# Reading the edits to a minibinder for a Vibrionaceae DUF2059 protein

The target is a DUF2059 domain-containing protein from Vibrionaceae.

Target sequence: MKCLNQTITLLIVLFSVNSWAGSHEDAAHELMDAMELNQLMSETIDSMLTMQLQSNPQLQPFESTMREFFATYMSGESLRDSFVELYMSAYTERELREITAFLKTPTGKKSIRLTPMLTAQGAAIGQQRVMENAHILEQMIREESERIKQLQGK

Starting binder: MTPEELEREIERARREGDLEGVSRLFFEAISQLINAVKRGDREKERRARRLIAEAAGGVIKAIL

A model of the two together, with the target as the first chain:
Amino acid sequence: MKCLNQTITLLIVLFSVNSWAGSHEDAAHELMDAMELNQLMSETIDSMLTMQLQSNPQLQPFESTMREFFATYMSGESLRDSFVELYMSAYTERELREITAFLKTPTGKKSIRLTPMLTAQGAAIGQQRVMENAHILEQMIREESERIKQLQGK
Amino acid sequence: MTPEELEREIERARREGDLEGVSRLFFEAISQLINAVKRGDREKERRARRLIAEAAGGVIKAIL
């Protein structure tokens, strides 16, 4: 009886640990699907390679070699487990499922499409703001440098 | 372009999130590997492999 109870206890612990790890990992896999990682990687790489093959004939004899390398080491499928591990280290199962639920809404799908463009346009806005006002920063630096020199040289 | 110029441009493109730029530089690094292999130049092979990896990180960052 004591050996049977220890065996049952050990099995319960093992199932609990596996269940938690399994469901957390499942949530991360579902998030990768909701992000459309495989499709994003495949379409972007194909577009980049097609463009480069047209503008750089030196690459043309190596098209199949490069496609094999990308499919093996740089595709969404090949990187999936590494990204699953990364997201599991950053988020709990509940948080992964919350993010996934959002990404499955029409607004969530729109955000996947638009975030890269909005990030680039936001960077351009910041660049323009600084370019327009760089002379003000130069003047502020000049004035502060003079104050520092006077305090040091008394 | 020289490997030194390529390295500097990859760093810039990664820092700025320039997907089109880092994509072009990624394939330029592959071209440098192809040329190094043709010449048997082991130092340039090692440098080109490193630059390919740096640019690939930038491509993935810009996609995600």

All the complexes here are computed models, and every binding outcome is a prediction rather than a measurement.

## Round 1: F26I+V59S+L64F

In the F26I+V59S+L64F variant, predicted recognition of the target is far poorer. In the starting binder, F26 on helix 2 rests against target F70 and M74, V59 on helix 3 meets target M48, and the terminal L64 meets target F83. The variant cannot be placed reliably. It plausibly disrupts this hydrophobic fit, though no single edit can be blamed. The starting design remains the incumbent.

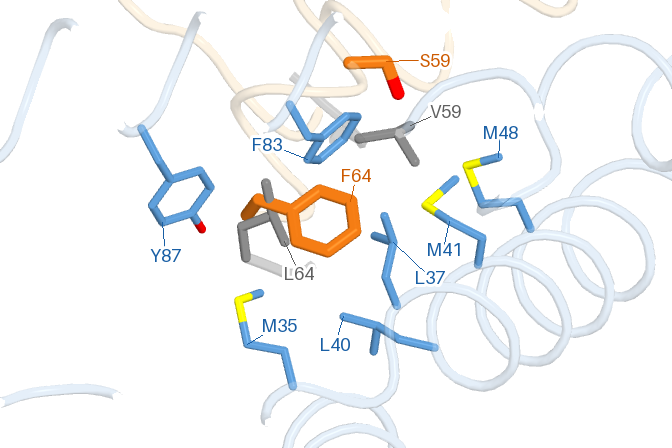
Binder edits L64F and V59S near target L37, M48 and F83, with old side chains gray, new ones orange and target residues blue. The close-ups each come from a single predicted structure, whose polar contacts are dashed; some don't hold up in repeat predictions, and the text doesn't count them.

## Round 2: G17N+S31K

Here G17N+S31K raises predicted binding. Binder S31, on helix 2, hydrogen-bonds to target N56. Lysine keeps that bond and also lies against target N56, Q58 and L59. In the binder's loop, N17 grazes target T119, while binder F26 gains target M48. Lysine's long aliphatic stem looks like the more useful addition, but the edits are not tested separately. Both carry forward.

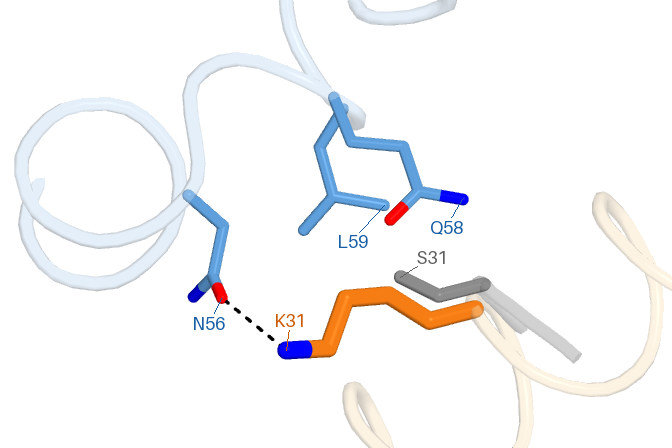
Binder edit S31K with target N56, Q58 and L59.

## Round 3: A56I

Checked in silico, A56I looks like a major downgrade. Binder A56, on helix 3, sits against target M74, and with isoleucine there the model finds no dependable complex. A branched side chain probably needs more room than this spot offers. A56 stays.

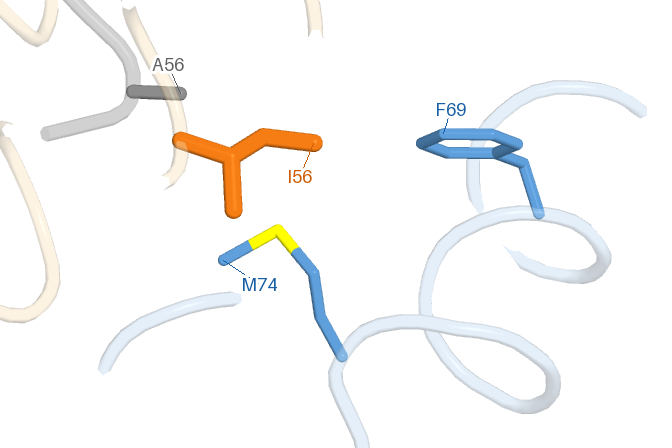
Binder edit A56I beside target F69 and M74.

## Round 4: I63A

For I63A, the computed verdict is an improved binder. Binder I63, on helix 3, touches target L40, M41 and T44, whereas alanine reaches only T44. However, neighboring binder L64 now picks up target L37, L40 and M41. Trimming one side chain apparently lets the next settle onto the hydrophobic patch. I63A joins the incumbent.

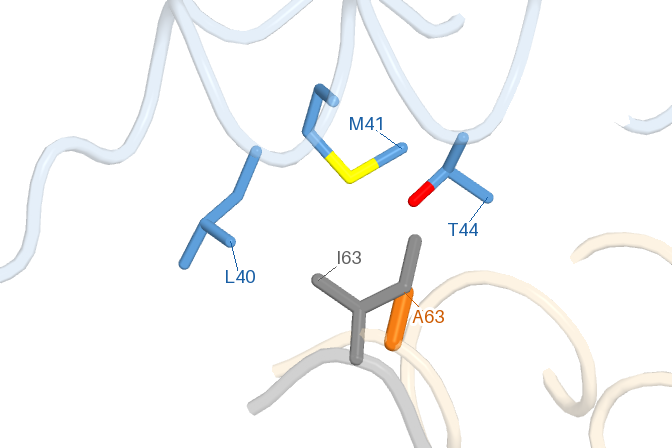
Binder edit I63A with target L40, M41 and T44.

## Round 5: E16A+E45R+A63T

The predicted binding change for E16A+E45R+A63T is an increase. Binder T63 recovers the contacts with target L40 and M41, and both touches and hydrogen-bonds to target T44. Threonine seems well matched here, offering a methyl for the nonpolar neighbors and a hydroxyl for the polar one. Binder A16, on helix 1, just brushes target A120 and A123, and position 45 has no stable contact before or after. All three edits carry forward.

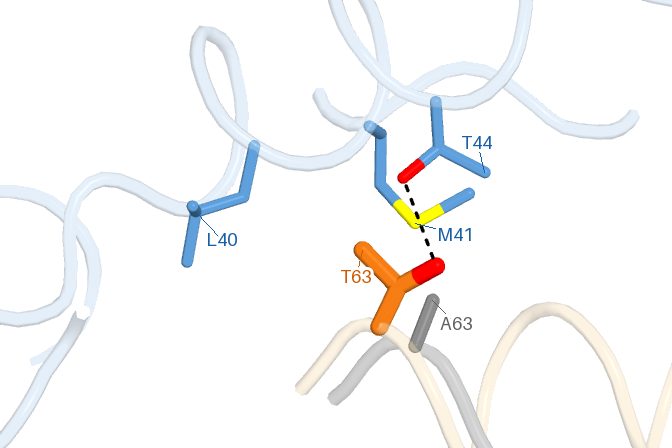
Binder edit A63T facing target L40, M41 and T44.

## Round 6: A16T+N17G+T63Q

A16T+N17G+T63Q makes modeled binding much weaker. Binder positions 16 and 17 lose their faint contacts along the target stretch from P116 to A123. Binder Q63 still hydrogen-bonds to target T44 but gives up M41. Elsewhere, binder K31 loses target Q58, binder L64 loses target L37, and binder I60 trades target M74 for F83. Keeping the hydrogen bond is evidently not enough, and the incumbent stands.

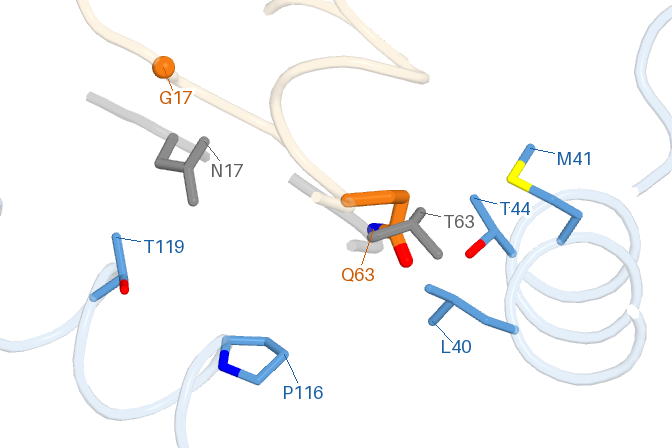
Binder edits T63Q and N17G with target L40, M41, T44, P116 and T119.

## Round 7: T63A

In the T63A variant, recognition is predicted to be poorer. Alanine still touches target T44 but loses the hydrogen bond, along with the packing against target L40 and M41. This isolates one edit from round 5 and shows that threonine contributes in its own right. T63 is kept.

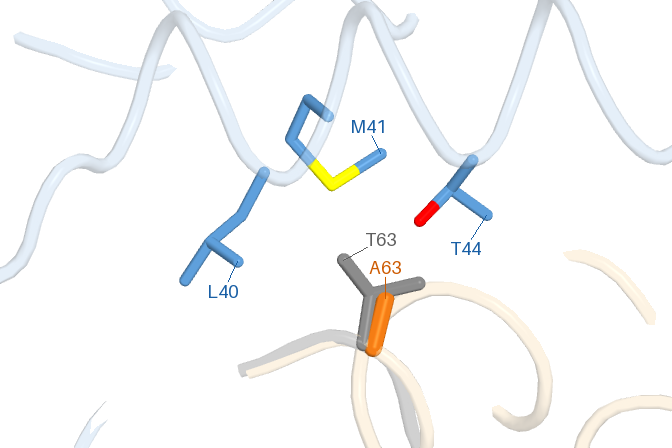
Binder edit T63A beside target L40, M41 and T44.

## Round 8: A56M

Here A56M sharply lowers expected binding. The incumbent's alanine nestles against target M74, while the methionine variant has no trustworthy placement. Since a flexible, unbranched residue also fails where isoleucine does, size is the likelier problem than branching. The edit is dropped.

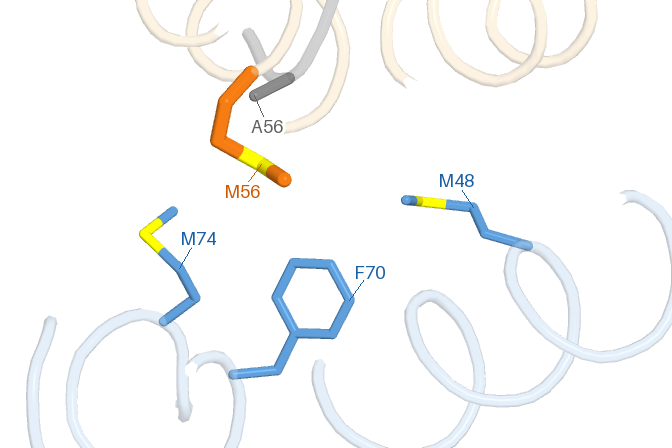
Binder edit A56M among target M48, F70 and M74.

## Round 9: T63L

In silico, T63L looks like a large step down. Leucine touches the same target trio, L40, M41 and T44, but its side chain cannot hydrogen-bond. Binder L64 also loses target L37 and L40, and binder F26 loses target M48. Alanine lacks the bond too and costs less, so leucine's bulk probably disturbs the surrounding fit. The incumbent holds.

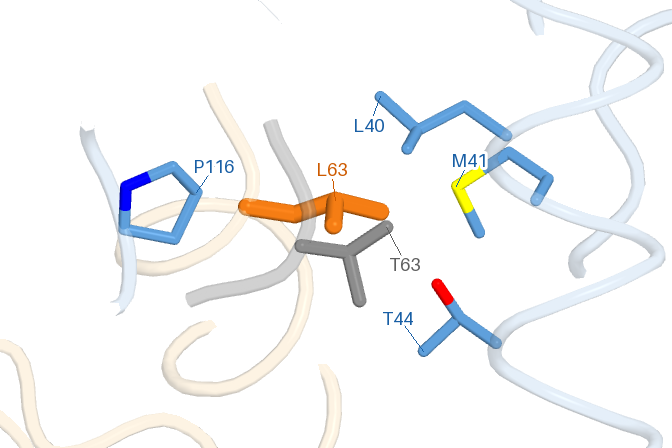
Binder edit T63L with target L40, M41, T44 and P116.

## Round 10: R45E

The modeled verdict on R45E is an improved binder. This restores the starting glutamate on helix 3, so the arginine seems to be a passenger in round 5. Neither residue makes lasting contact with the target, and the contacts do not explain the gain. E45 goes into the incumbent.

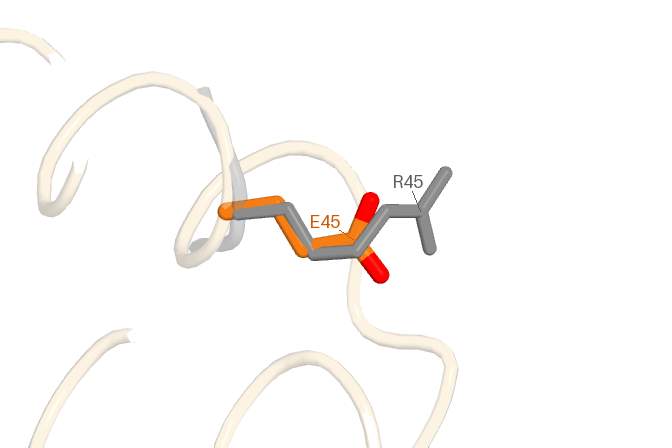
Binder edit R45E, with no target residue near enough to draw.

## Round 11: F27S+I34V+T63L

For F27S+I34V+T63L, the computed change in binding is a steep decrease. On the incumbent's helix 2, F27 contacts target M48, L49, Q52, L59, M66 and F70, and I34 leans on target F62. The variant yields no convincing complex. Serine would probably leave that largely hydrophobic pocket empty, but T63L is already damaging alone, so blame cannot be apportioned. None of the edits is kept.

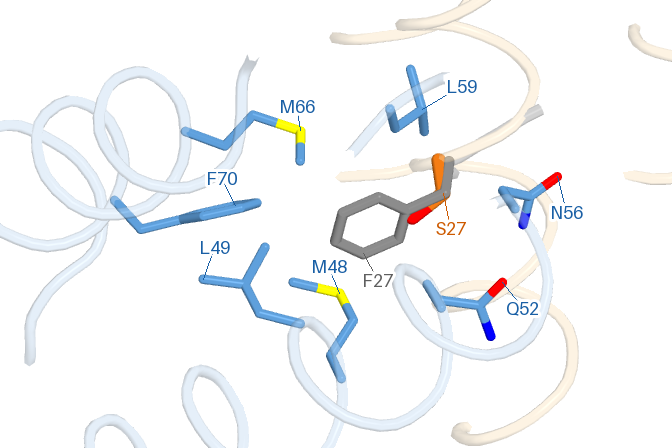
Binder edit F27S amid target M48, L49, Q52, L59, M66 and F70.

## Round 12: F27W

F27W makes predicted binding far weaker. Phenylalanine fits among target residues including M48, L59 and F70, but with tryptophan the binder's position becomes uncertain. Being aromatic is not sufficient, and the larger double ring may overfill the pocket. F27 stays.

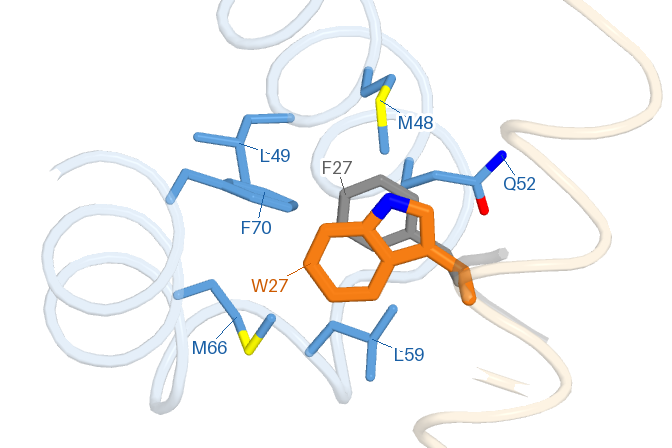
Binder edit F27W with target M48, L49, Q52, L59, M66 and F70.

## Round 13: F26K+V59E

In the F26K+V59E variant, modeled recognition is much poorer. Binder F26 and V59 both cover target M48 and M74 in the incumbent, and F26 also reaches target F70. No reliable arrangement emerges for the variant, which fits the high cost of burying charges against nonpolar side chains. The incumbent is unchanged.

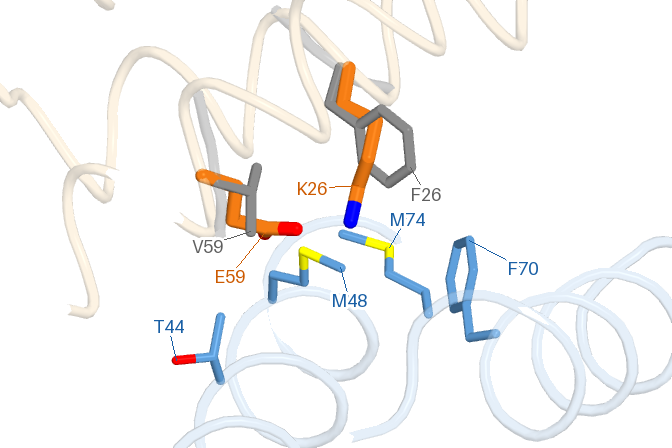
Binder edits F26K and V59E, laid onto the incumbent's pose, with target T44, M48, F70 and M74.

## Round 14: L19F+K31G+N35D

Here L19F+K31G+N35D greatly lowers predicted binding. On helix 2, binder L19 only skims target T44, while F19 packs against target T44 and M48. However, binder G31 and D35 make no stable contacts, so the hydrogen bonds to target N56 and Q58 disappear. Binder I60 also swaps target M41 and L79 for F83, and binder T63 loses target M41. These losses seem to outweigh the added packing, and glycine may loosen the helix as well. The set is discarded.

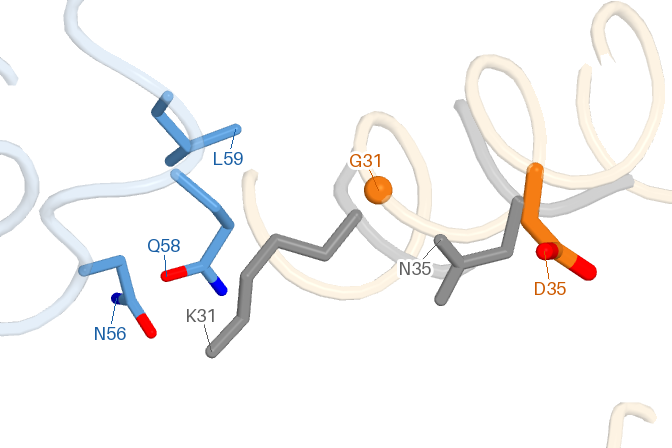
Binder edits K31G and N35D beside target N56, Q58 and L59.

## Round 15: R24Y+F27Y+K31Q

Checked computationally, R24Y+F27Y+K31Q looks like a severe downgrade. In the incumbent, R24 lightly touches target Q52, F27 occupies its pocket, and K31 bonds to target N56. The variant's placement is too uncertain to read contacts from. A tyrosine hydroxyl in a mostly nonpolar pocket is one suspect, though the other edits may matter too. Nothing carries forward.

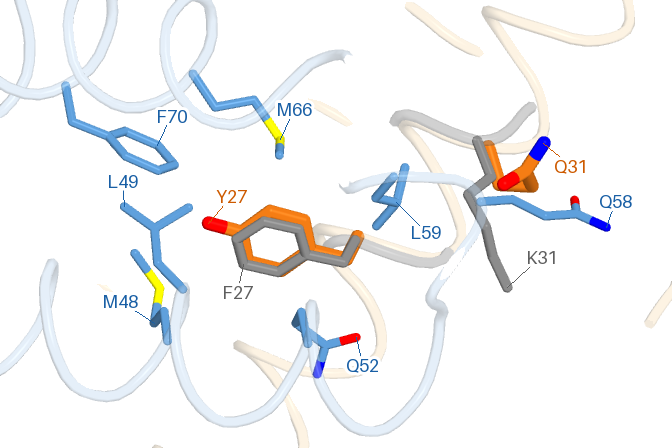
Binder edits F27Y and K31Q near target M48, Q52, Q58, L59 and F70.

## Round 16: L19N+I34L+T63M

The predicted verdict on L19N+I34L+T63M is a badly impaired binder. The edits replace binder L19 and T63, both next to target T44, and reshape the side chain facing target F62. No credible complex results. Methionine at binder position 63 adds bulk and removes the hydroxyl, echoing round 9, but its effect is not isolated. The incumbent stays.

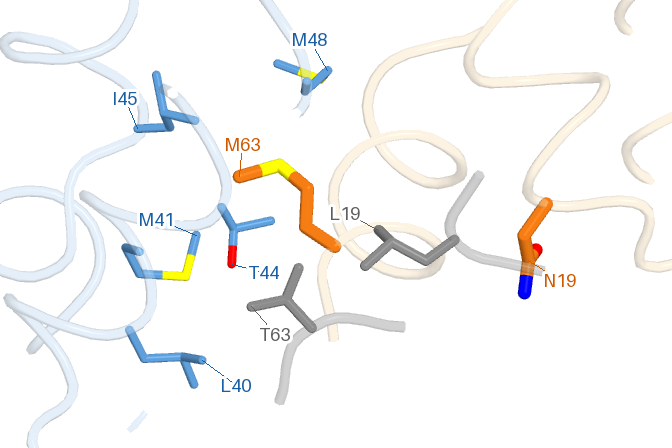
Binder edits T63M and L19N with target L40, M41, T44, I45 and M48.

## Round 17: N35L+T63L

N35L+T63L makes computed binding much weaker. Binder N35 and T63 hydrogen-bond to target Q58 and T44 respectively, and leucine side chains can make neither bond. The model cannot place this variant with any assurance. Because T63L alone is so costly, this says little about N35L. Neither edit is kept.

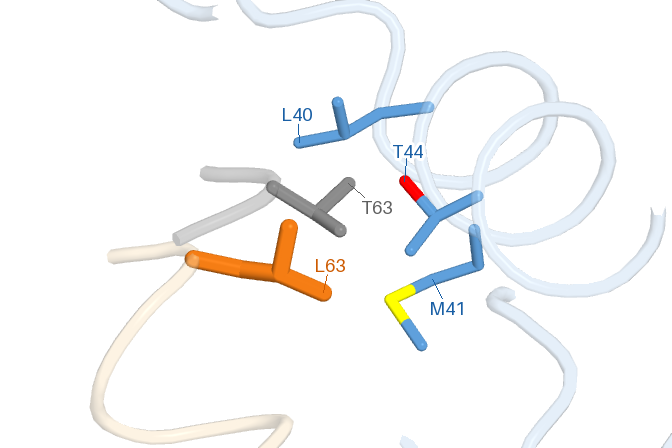
Binder edit T63L next to target L40, M41 and T44.

## What this target wants

The best design is the incumbent from round 10, which differs from the start by E16A+G17N+S31K+I63T. It is predicted to bind far better than the start, and its interface is modeled with confidence.

Best binder: MTPEELEREIERARRANDLEGVSRLFFEAIKQLINAVKRGDREKERRARRLIAEAAGGVIKATL

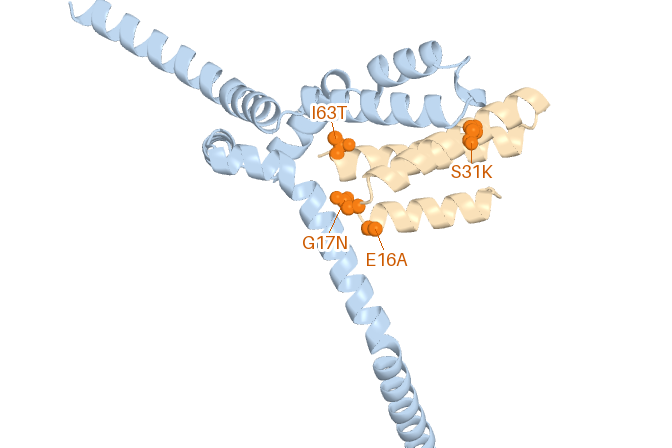
The whole final complex, with the target pale blue, the binder pale orange and side chains that differ from the start as orange spheres.

The predictions favor a closely fitted hydrophobic face on binder helices 2 and 3. F27 fills the pocket around target M48, L59, M66 and F70, while binder F26, V59 and I60 cover target M74 and its neighbors. Binder A56 does best staying small. Binder I30 and I34 extend the face over target M66 and F62, though neither is tested alone.

At binder position 63, the models prefer threonine, which bonds to target T44 and appears to leave room for binder L64 to reach target L37, L40 and M41. Alanine comes second. Near target N56 and Q58, they favor keeping the hydrogen-bonding binder residues K31 and N35, although that evidence comes from combined edits.

The things to avoid in the binder, on these predictions, are extra bulk at 56 or 63, tryptophan at 27 and, judging from combined edits only, polar or charged replacements at 26, 27 and 59.